The target was a BON domain-containing protein from Acidobacteriota: MFKQLCSFVATMALTASIAHAASVDVDDRKDFQVFKDVATSVERYAQFTIFDDVSASVKDGVVTLTGKVTMPYKRDDIGRRVAKVDGVSDVRNQMTVLPVSQFDQELRYRIARSIYNNSNFWNYAIMANPPIHIIVEHGRVTLTGVVQSEVDRMLARSLATQFGALSVTNALKTDAEVSAALEKSE

The starting design was a 65-residue minibinder: SDGQELREFARRYDALKKVMFESERTGIPVDPKDFAELFKAFMANDVDEVLRVAERILEKIEAAQ

Here is the predicted structure of the unmutated complex.
Amino acid sequence: MFKQLCSFVATMALTASIAHAASVDVDDRKDFQVFKDVATSVERYAQFTIFDDVSASVKDGVVTLTGKVTMPYKRDDIGRRVAKVDGVSDVRNQMTVLPVSQFDQELRYRIARSIYNNSNFWNYAIMANPPIHIIVEHGRVTLTGVVQSEVDRMLARSLATQFGALSVTNALKTDAEVSAALEKSE
Amino acid sequence: SDGQELREFARRYDALKKVMFESERTGIPVDPKDFAELFKAFMANDVDEVLRVAERILEKIEAAQ
């Protein structure tokens, strides 16, 4: 159960908060609850896709949103949804919008096809929020999210290698890495 | 063409995503027989069959709400 939740959190904002959650006081526990509720709000946004990356940090009820989304309306919608989460006093929306590029759009879908039309990844493809996100900016690819194993991480990177990509950065984490980080932070 | 195949993939993927998102949102599971049909069609790259099965699943979810 907890490890499956880590997959969802990693696609949202795991890198921003969990590594520093050890030995929290009451105010830090409030901020962590707000963070979890923010993550849930974003994951329930129907237009949040595998081509978007959103991270959040929370301090004293102030939420800072960072990341890259494919459309300006997604940045605005996510900001408004997050502002309505209980315990949020202010939203600093620092998300950027990925450039409009037919080349990048085709590259996103070629990589998505390579990964999610592969039978080894069917179990990911059927998740409501598939965990491997594909961020493309000016021909540069970043894979982000949490996968079940090192084998999955390496296979996803291999499948993302496409003609025309200038670079592929593998920023995927494994469930074991996330679990270990959370256990240390307790 | 590859361009057409890529557009068909986008349609198949969007249909799959909508089914799984609505199932999770509503808590109404996908009928196992329909799910097996969806898998078979998706892996066969059969866009028309994926869309047909996805529509049937979504109608069942709507009816069960």
């Amino acid at each position: 159960m907890f490890k499956q939740l880590c997959s969802f959190v990693a696609t949202m904002a795991l890198t921003a908060s969990i590594a520093h959650a050890a030995s929290v006081d009451v105010d830090d526990r409030k901020d962590f609850q707000v963070f979890k509720d923010v993550a849930t709000s974003v994951e329930r946004y129907a237009q949040f896709t595998i081509f978007d990356d959103v991270s959040a940090s929370v301090k004293d009820g102030v939420v800072t949103l960072t990341g890259k989304v494919t459309m300006p309306y997604k940045r605005d919608d996510i900001g408004r949804r997050v502002a309505k989460v209980d315990g949020v006093s202010d939203v600093r929306n620092q998300m950027t919008v990925l450039p409009v590029s037919q080349f990048d759009q085709e590259l996103r879908y070629r990589i998505a096809r390579s990964i999610y039309n592969n039978s080894n990844f069917w179990n990911y493809a059927i998740m409501a929020n598939p965990p491997i996100h594909i961020i493309v900016e000016h021909g540069r690819v970043t894979l982000t999210g949490v996968v079940q194993s090192e084998v999955d991480r390496m296979l996803a990177r291999s499948l993302a290698t496409q003609f025309g990509a200038l670079s592929v950065t593998n920023a995927l984490k494994t469930d074991a890495e996330v679990s270990a980080a959370l256990e240390k932070s307790e | 063409s590859d361009g057409q195949e890529l557009r068909e993939f986008a349609r198949r993927y969007d249909a799959l995503k909508k089914v799984m998102f609505e199932s999770e949102r509503t808590g109404i599971p996908v009928d196992p027989k329909d799910f097996a049909e969806l898998f078979k069609a998706f892996m066969a790259n059969d866009v028309d069959e994926v869309l047909r099965v996805a529509e049937r699943i979504l109608e069942k979810i709507e009816a069960a709400q």

The binder's first helix lay along the target helix bearing Tyr109, Arg113 and Asn117, and reached the target loops around Ala46 and Ala128. Its second helix covered the target's Trp122 and Ile126. All structures and binding outcomes here were computed rather than measured, and may be mistaken.

## Step 1: Position 24

Mutating binder glutamate 24 to isoleucine made predicted binding far weaker. Glu24, in the first helix, had rested against target Ala128, and the variant could not be placed reliably. A hydrophobic, beta-branched side chain may have suited this helical position poorly.

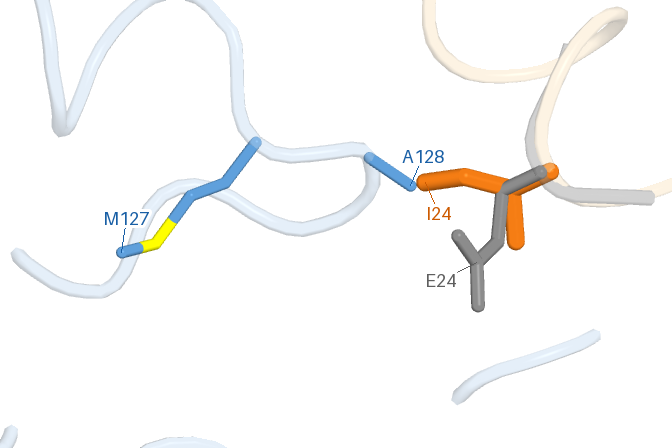
Glutamate 24 (gray) to isoleucine (orange), overlaid on the earlier pose, with target Met127 and Ala128 (blue). The close-ups each come from a single predicted structure, whose polar contacts are dashed; some don't hold up in repeat predictions, and the text doesn't count them.

## Step 2: Position 39

Changing binder phenylalanine 39 to tryptophan gave much weaker predicted binding than the start. Phe39 had met target Trp122 from the second helix. No dependable complex emerged, perhaps because the larger ring did not fit.

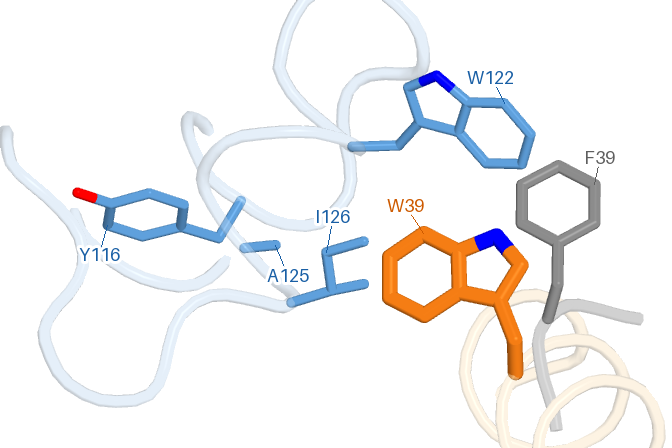
Phenylalanine 39 to tryptophan, with target Tyr116, Trp122, Ala125 and Ile126.

## Step 3: Position 20

With binder methionine 20 mutated to isoleucine, predicted binding was far weaker. Met20 had lain against target Ile126, whereas the variant's placement was uncertain. Both side chains are hydrophobic, so methionine's reach and flexibility probably mattered.

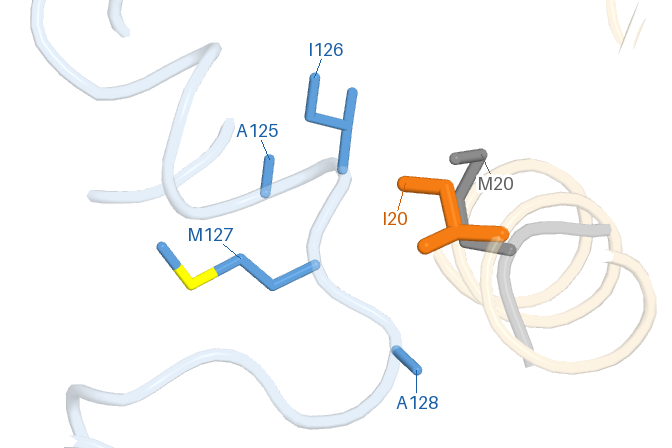
Methionine 20 to isoleucine, overlaid on the earlier pose, with target Ala125 through Ala128.

## Step 4: Position 42

The mutation of binder phenylalanine 42 to methionine left predicted binding much weaker. The ring had contacted target Asn117 and Trp122, and without it no convincing arrangement was found. A flexible chain may have been a poor substitute for a flat aromatic face.

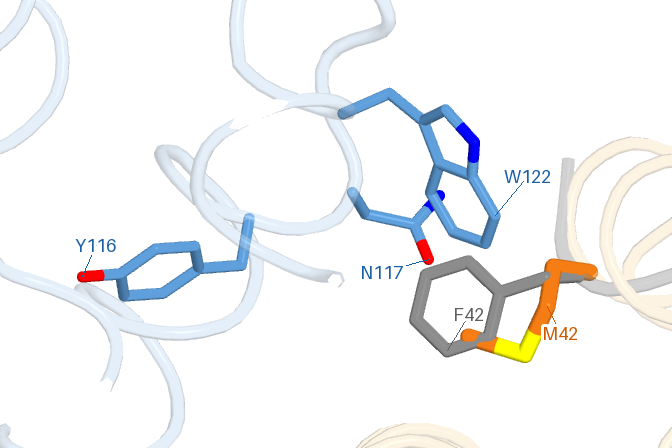
Phenylalanine 42 to methionine, overlaid on the earlier pose, with target Tyr116, Asn117 and Trp122.

## Step 5: Position 6

After binder leucine 6 was changed to tyrosine, predicted binding became far weaker. Leu6 had nestled among target Glu106, Tyr109, Arg110 and Arg113. The variant had no reliable bound position, suggesting that tyrosine was too bulky there.

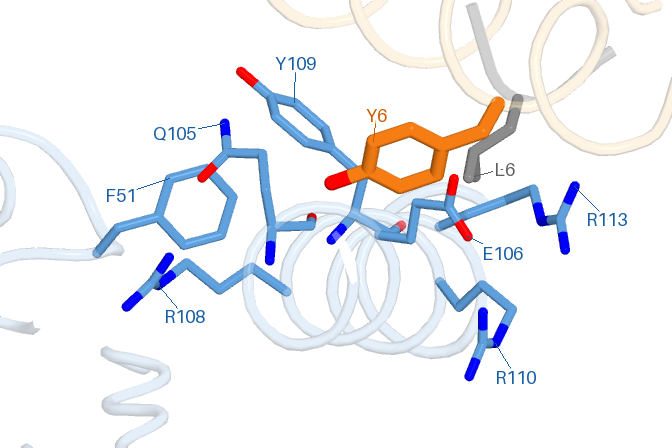
Leucine 6 to tyrosine, overlaid on the earlier pose, with target Glu106, Tyr109, Arg110 and Arg113.

## Step 6: Position 9

Mutating binder phenylalanine 9 to lysine gave much weaker predicted binding, so the start remained the running best. Phe9 had sat among target Tyr109, Ala112, Arg113 and Asn117. Lysine yielded no trustworthy complex, plausibly because it removed the ring and brought positive charge near Arg113.

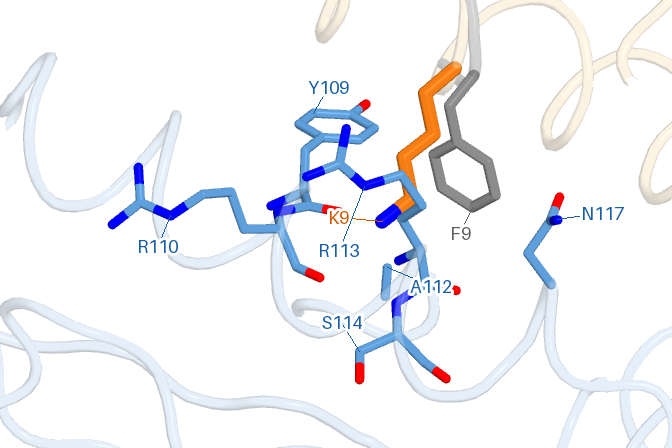
Phenylalanine 9 to lysine, overlaid on the earlier pose, with target Tyr109, Ala112, Arg113 and Asn117.

## Step 7: Position 21

Changing binder phenylalanine 21 to arginine made predicted binding far stronger, and this variant became the running best. Phe21 had leaned on target Arg44 and Ala46. Arg21 instead hydrogen-bonded to the target backbone at Ala46, Phe48 and Ala128, and to Asn129, while resting against Ala128. Loops often expose backbone carbonyls, so this polar patch may have accommodated arginine more readily than a large hydrophobic ring.

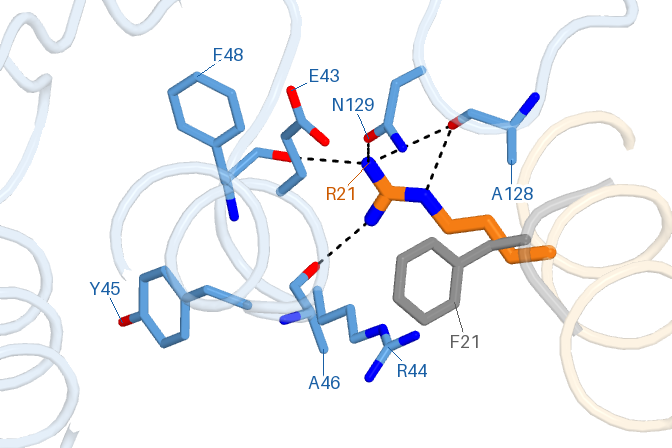
Phenylalanine 21 to arginine, with target Arg44, Ala46, Phe48, Ala128 and Asn129.

## Step 8: Position 17

With binder lysine 17 mutated to glutamine, predicted binding was stronger, and the mutation was kept. In the running best, Lys17 had hydrogen-bonded to the target backbone at Ala125 and Met127 and touched Pro130. Gln17 retained the Met127 and Pro130 contacts, while binder Arg21 gained a hydrogen bond to the backbone of target Tyr45. A neutral amide may have been less costly to bury than a charge.

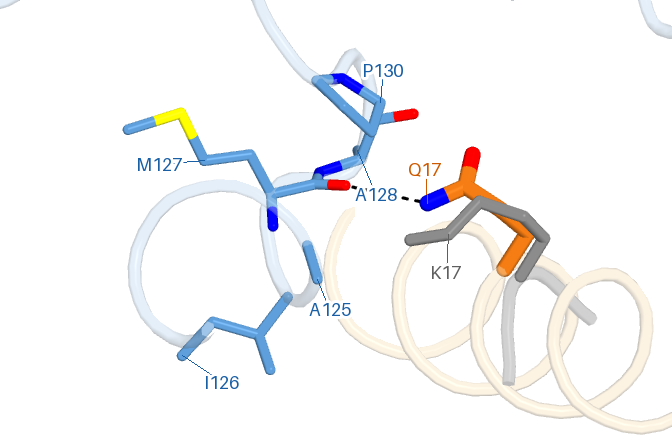
Lysine 17 to glutamine, with target Ala125, Met127 and Pro130.

## Step 9: Position 2

The mutation of binder aspartate 2 to serine left predicted binding about the same and was not kept. Asp2 had formed salt bridges with target Arg110 and Arg113, whereas serine only grazed Arg113. Near the binder's end, those bridges may have added little because water competed for the charges.

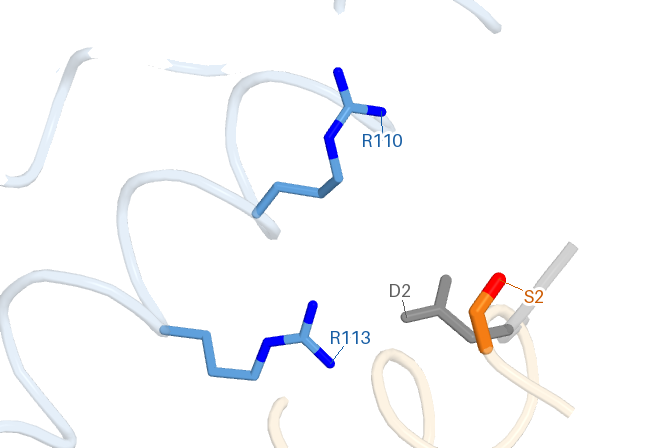
Aspartate 2 to serine, with target Arg110 and Arg113.

## Step 10: Position 9

When binder phenylalanine 9 was changed to valine, predicted binding was far weaker than for the running best. The variant could not be positioned with confidence. Although hydrophobic, valine was probably too short to fill the ring's space among target Tyr109, Ala112, Arg113 and Asn117.

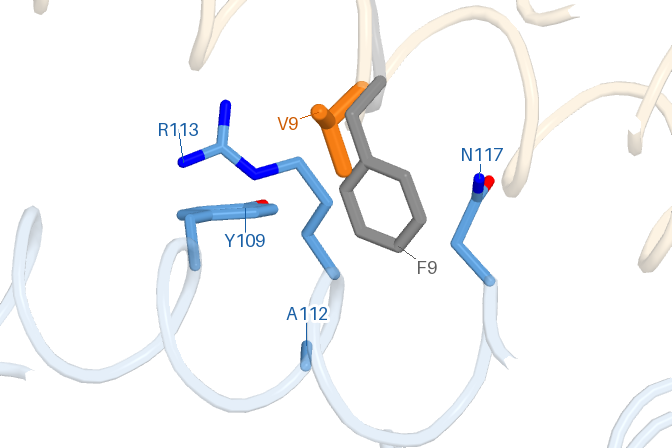
Phenylalanine 9 to valine, overlaid on the earlier pose, with target Tyr109, Ala112, Arg113 and Asn117.

## Step 11: Position 24

Mutating binder glutamate 24 to histidine scarcely altered predicted binding, so glutamate stayed. Histidine preserved the contact with target Ala128, while binder Arg21 traded a hydrogen bond to the target backbone at Phe48 for one at Glu43. Negative charge therefore seemed unnecessary. Isoleucine's branching or hydrophobicity might explain its different result, though it was tested in the starting design.

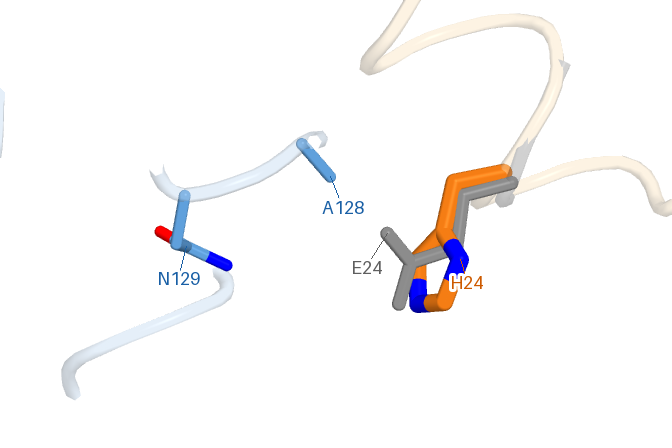
Glutamate 24 to histidine, with target Ala128 and Asn129.

## Step 12: Position 17

Changing binder glutamine 17 to serine made predicted binding much weaker, and glutamine was retained. Gln17 had reached the backbone of target Met127 and the ring of Pro130, but serine made no lasting contact. Since lysine had also reached this loop, length appeared to matter.

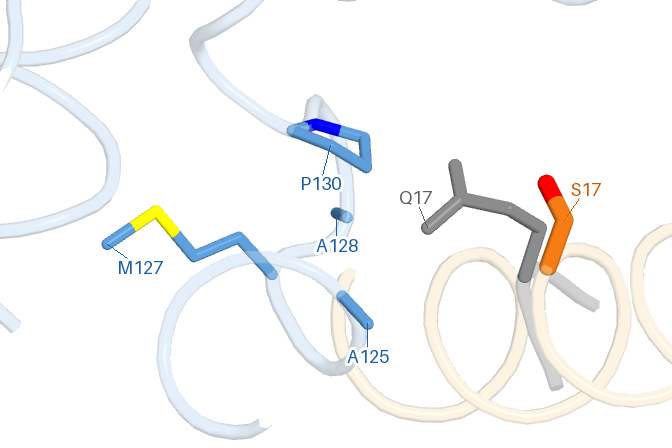
Glutamine 17 to serine, with target Ala125, Met127, Ala128 and Pro130.

## Step 13: Position 35

After binder phenylalanine 35 was mutated to leucine, predicted binding was stronger, giving a new running best. Phe35 had contacted target Trp122 and Ile126. Leucine touched only Ile126, while binder Phe39 gained contact with target Ser119. The smaller side chain may have let the second helix settle more comfortably.

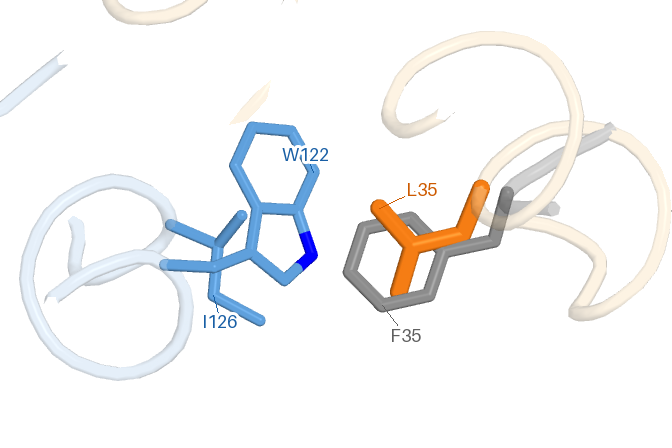
Phenylalanine 35 to leucine, with target Trp122 and Ile126.

## Step 14: Position 12

With binder arginine 12 changed to tyrosine, predicted binding held about level, and the running best stood. Tyrosine kept the hydrogen bond to target Asn117 and also lay against that residue. The backbone of binder Phe42 gained a hydrogen bond to Asn117, but binder Met43 lost contact with target Trp122. These shifts may have offset one another.

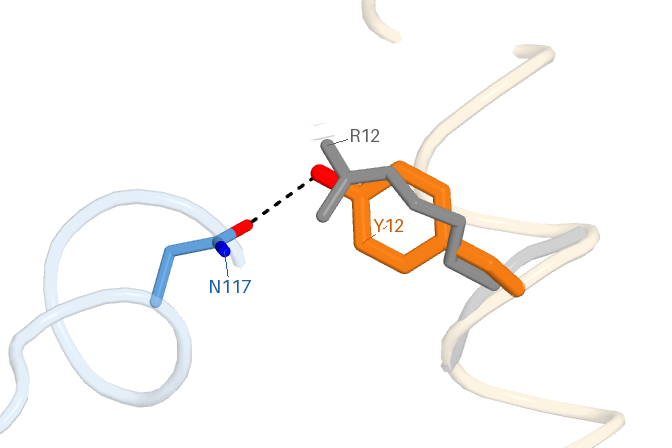
Arginine 12 to tyrosine, with target Asn117.

## Step 15: Position 9

The mutation of binder phenylalanine 9 to aspartate gave far weaker predicted binding and was dropped. No reliable complex emerged, although aspartate could in principle pair with target Arg113. As with lysine and valine, losing the ring's broad contact with target Tyr109 and its neighbors was the likeliest cause.

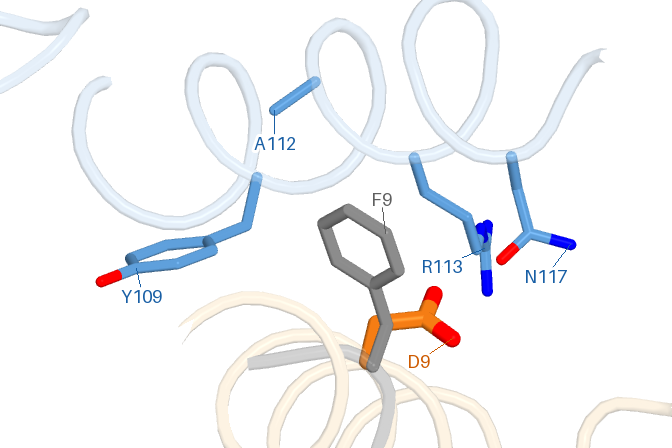
Phenylalanine 9 to aspartate, overlaid on the earlier pose, with target Tyr109, Ala112, Arg113 and Asn117.

## Step 16: Position 21

Mutating binder arginine 21 to threonine left predicted binding essentially unchanged, so arginine stayed. Threonine still touched target Ala128 but made none of arginine's hydrogen bonds, while binder Gln17 gained one to the backbone of target Ala125. The gain in step 7 may thus have owed more to removing phenylalanine than to arginine's bonding network.

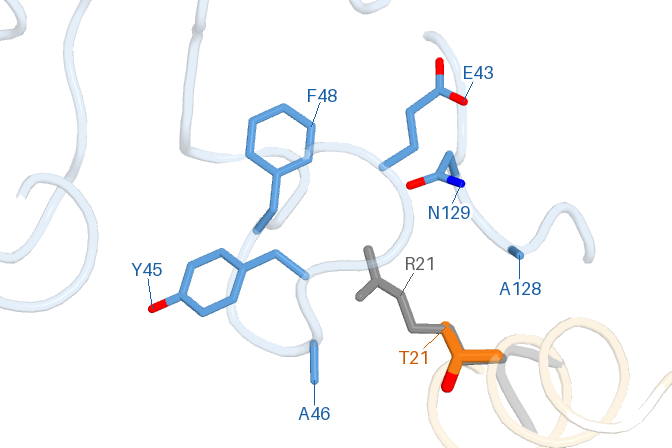
Arginine 21 to threonine, with target Tyr45, Ala46, Phe48, Ala128 and Asn129.

## The overall best and the target's preferences

The overall best carried Gln17, Arg21 and Leu35, with a confidently modelled interface and far stronger predicted binding than the start. Its sequence was: SDGQELREFARRYDALQKVMRESERTGIPVDPKDLAELFKAFMANDVDEVLRVAERILEKIEAAQ

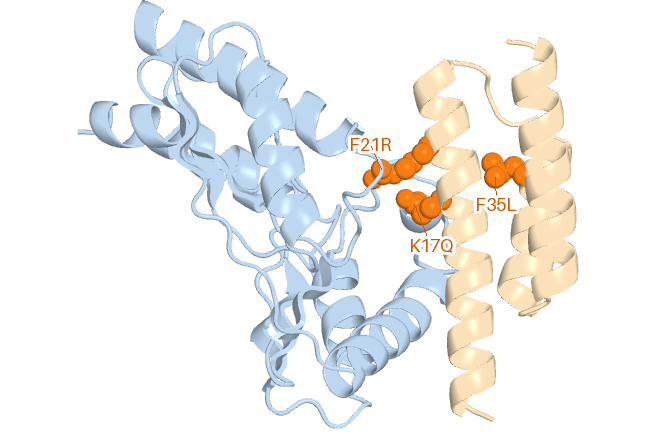
The final complex, with the target pale blue, the binder pale orange and side chains that differ from the start as orange spheres.

The predictions favored closely fitted hydrophobic side chains on the binder: Leu6 and Phe9 around target Tyr109, Met20 against target Ile126, and Phe39 and Phe42 against target Trp122. At binder position 35, leucine was preferred to phenylalanine.

Facing the target's loops, they favored polar residues. Binder position 17 did best with glutamine, neutral and long enough to reach the backbone. Position 21 accepted arginine or threonine, and position 24 glutamate or histidine. Elsewhere, positions 2 and 12 each tolerated an uncharged polar replacement.

The predictions argued against small or charged residues at binder position 9, extra bulk at 6 or 39, losing the ring at 42, isoleucine at 20 or 24, a short side chain at 17, and phenylalanine at 21.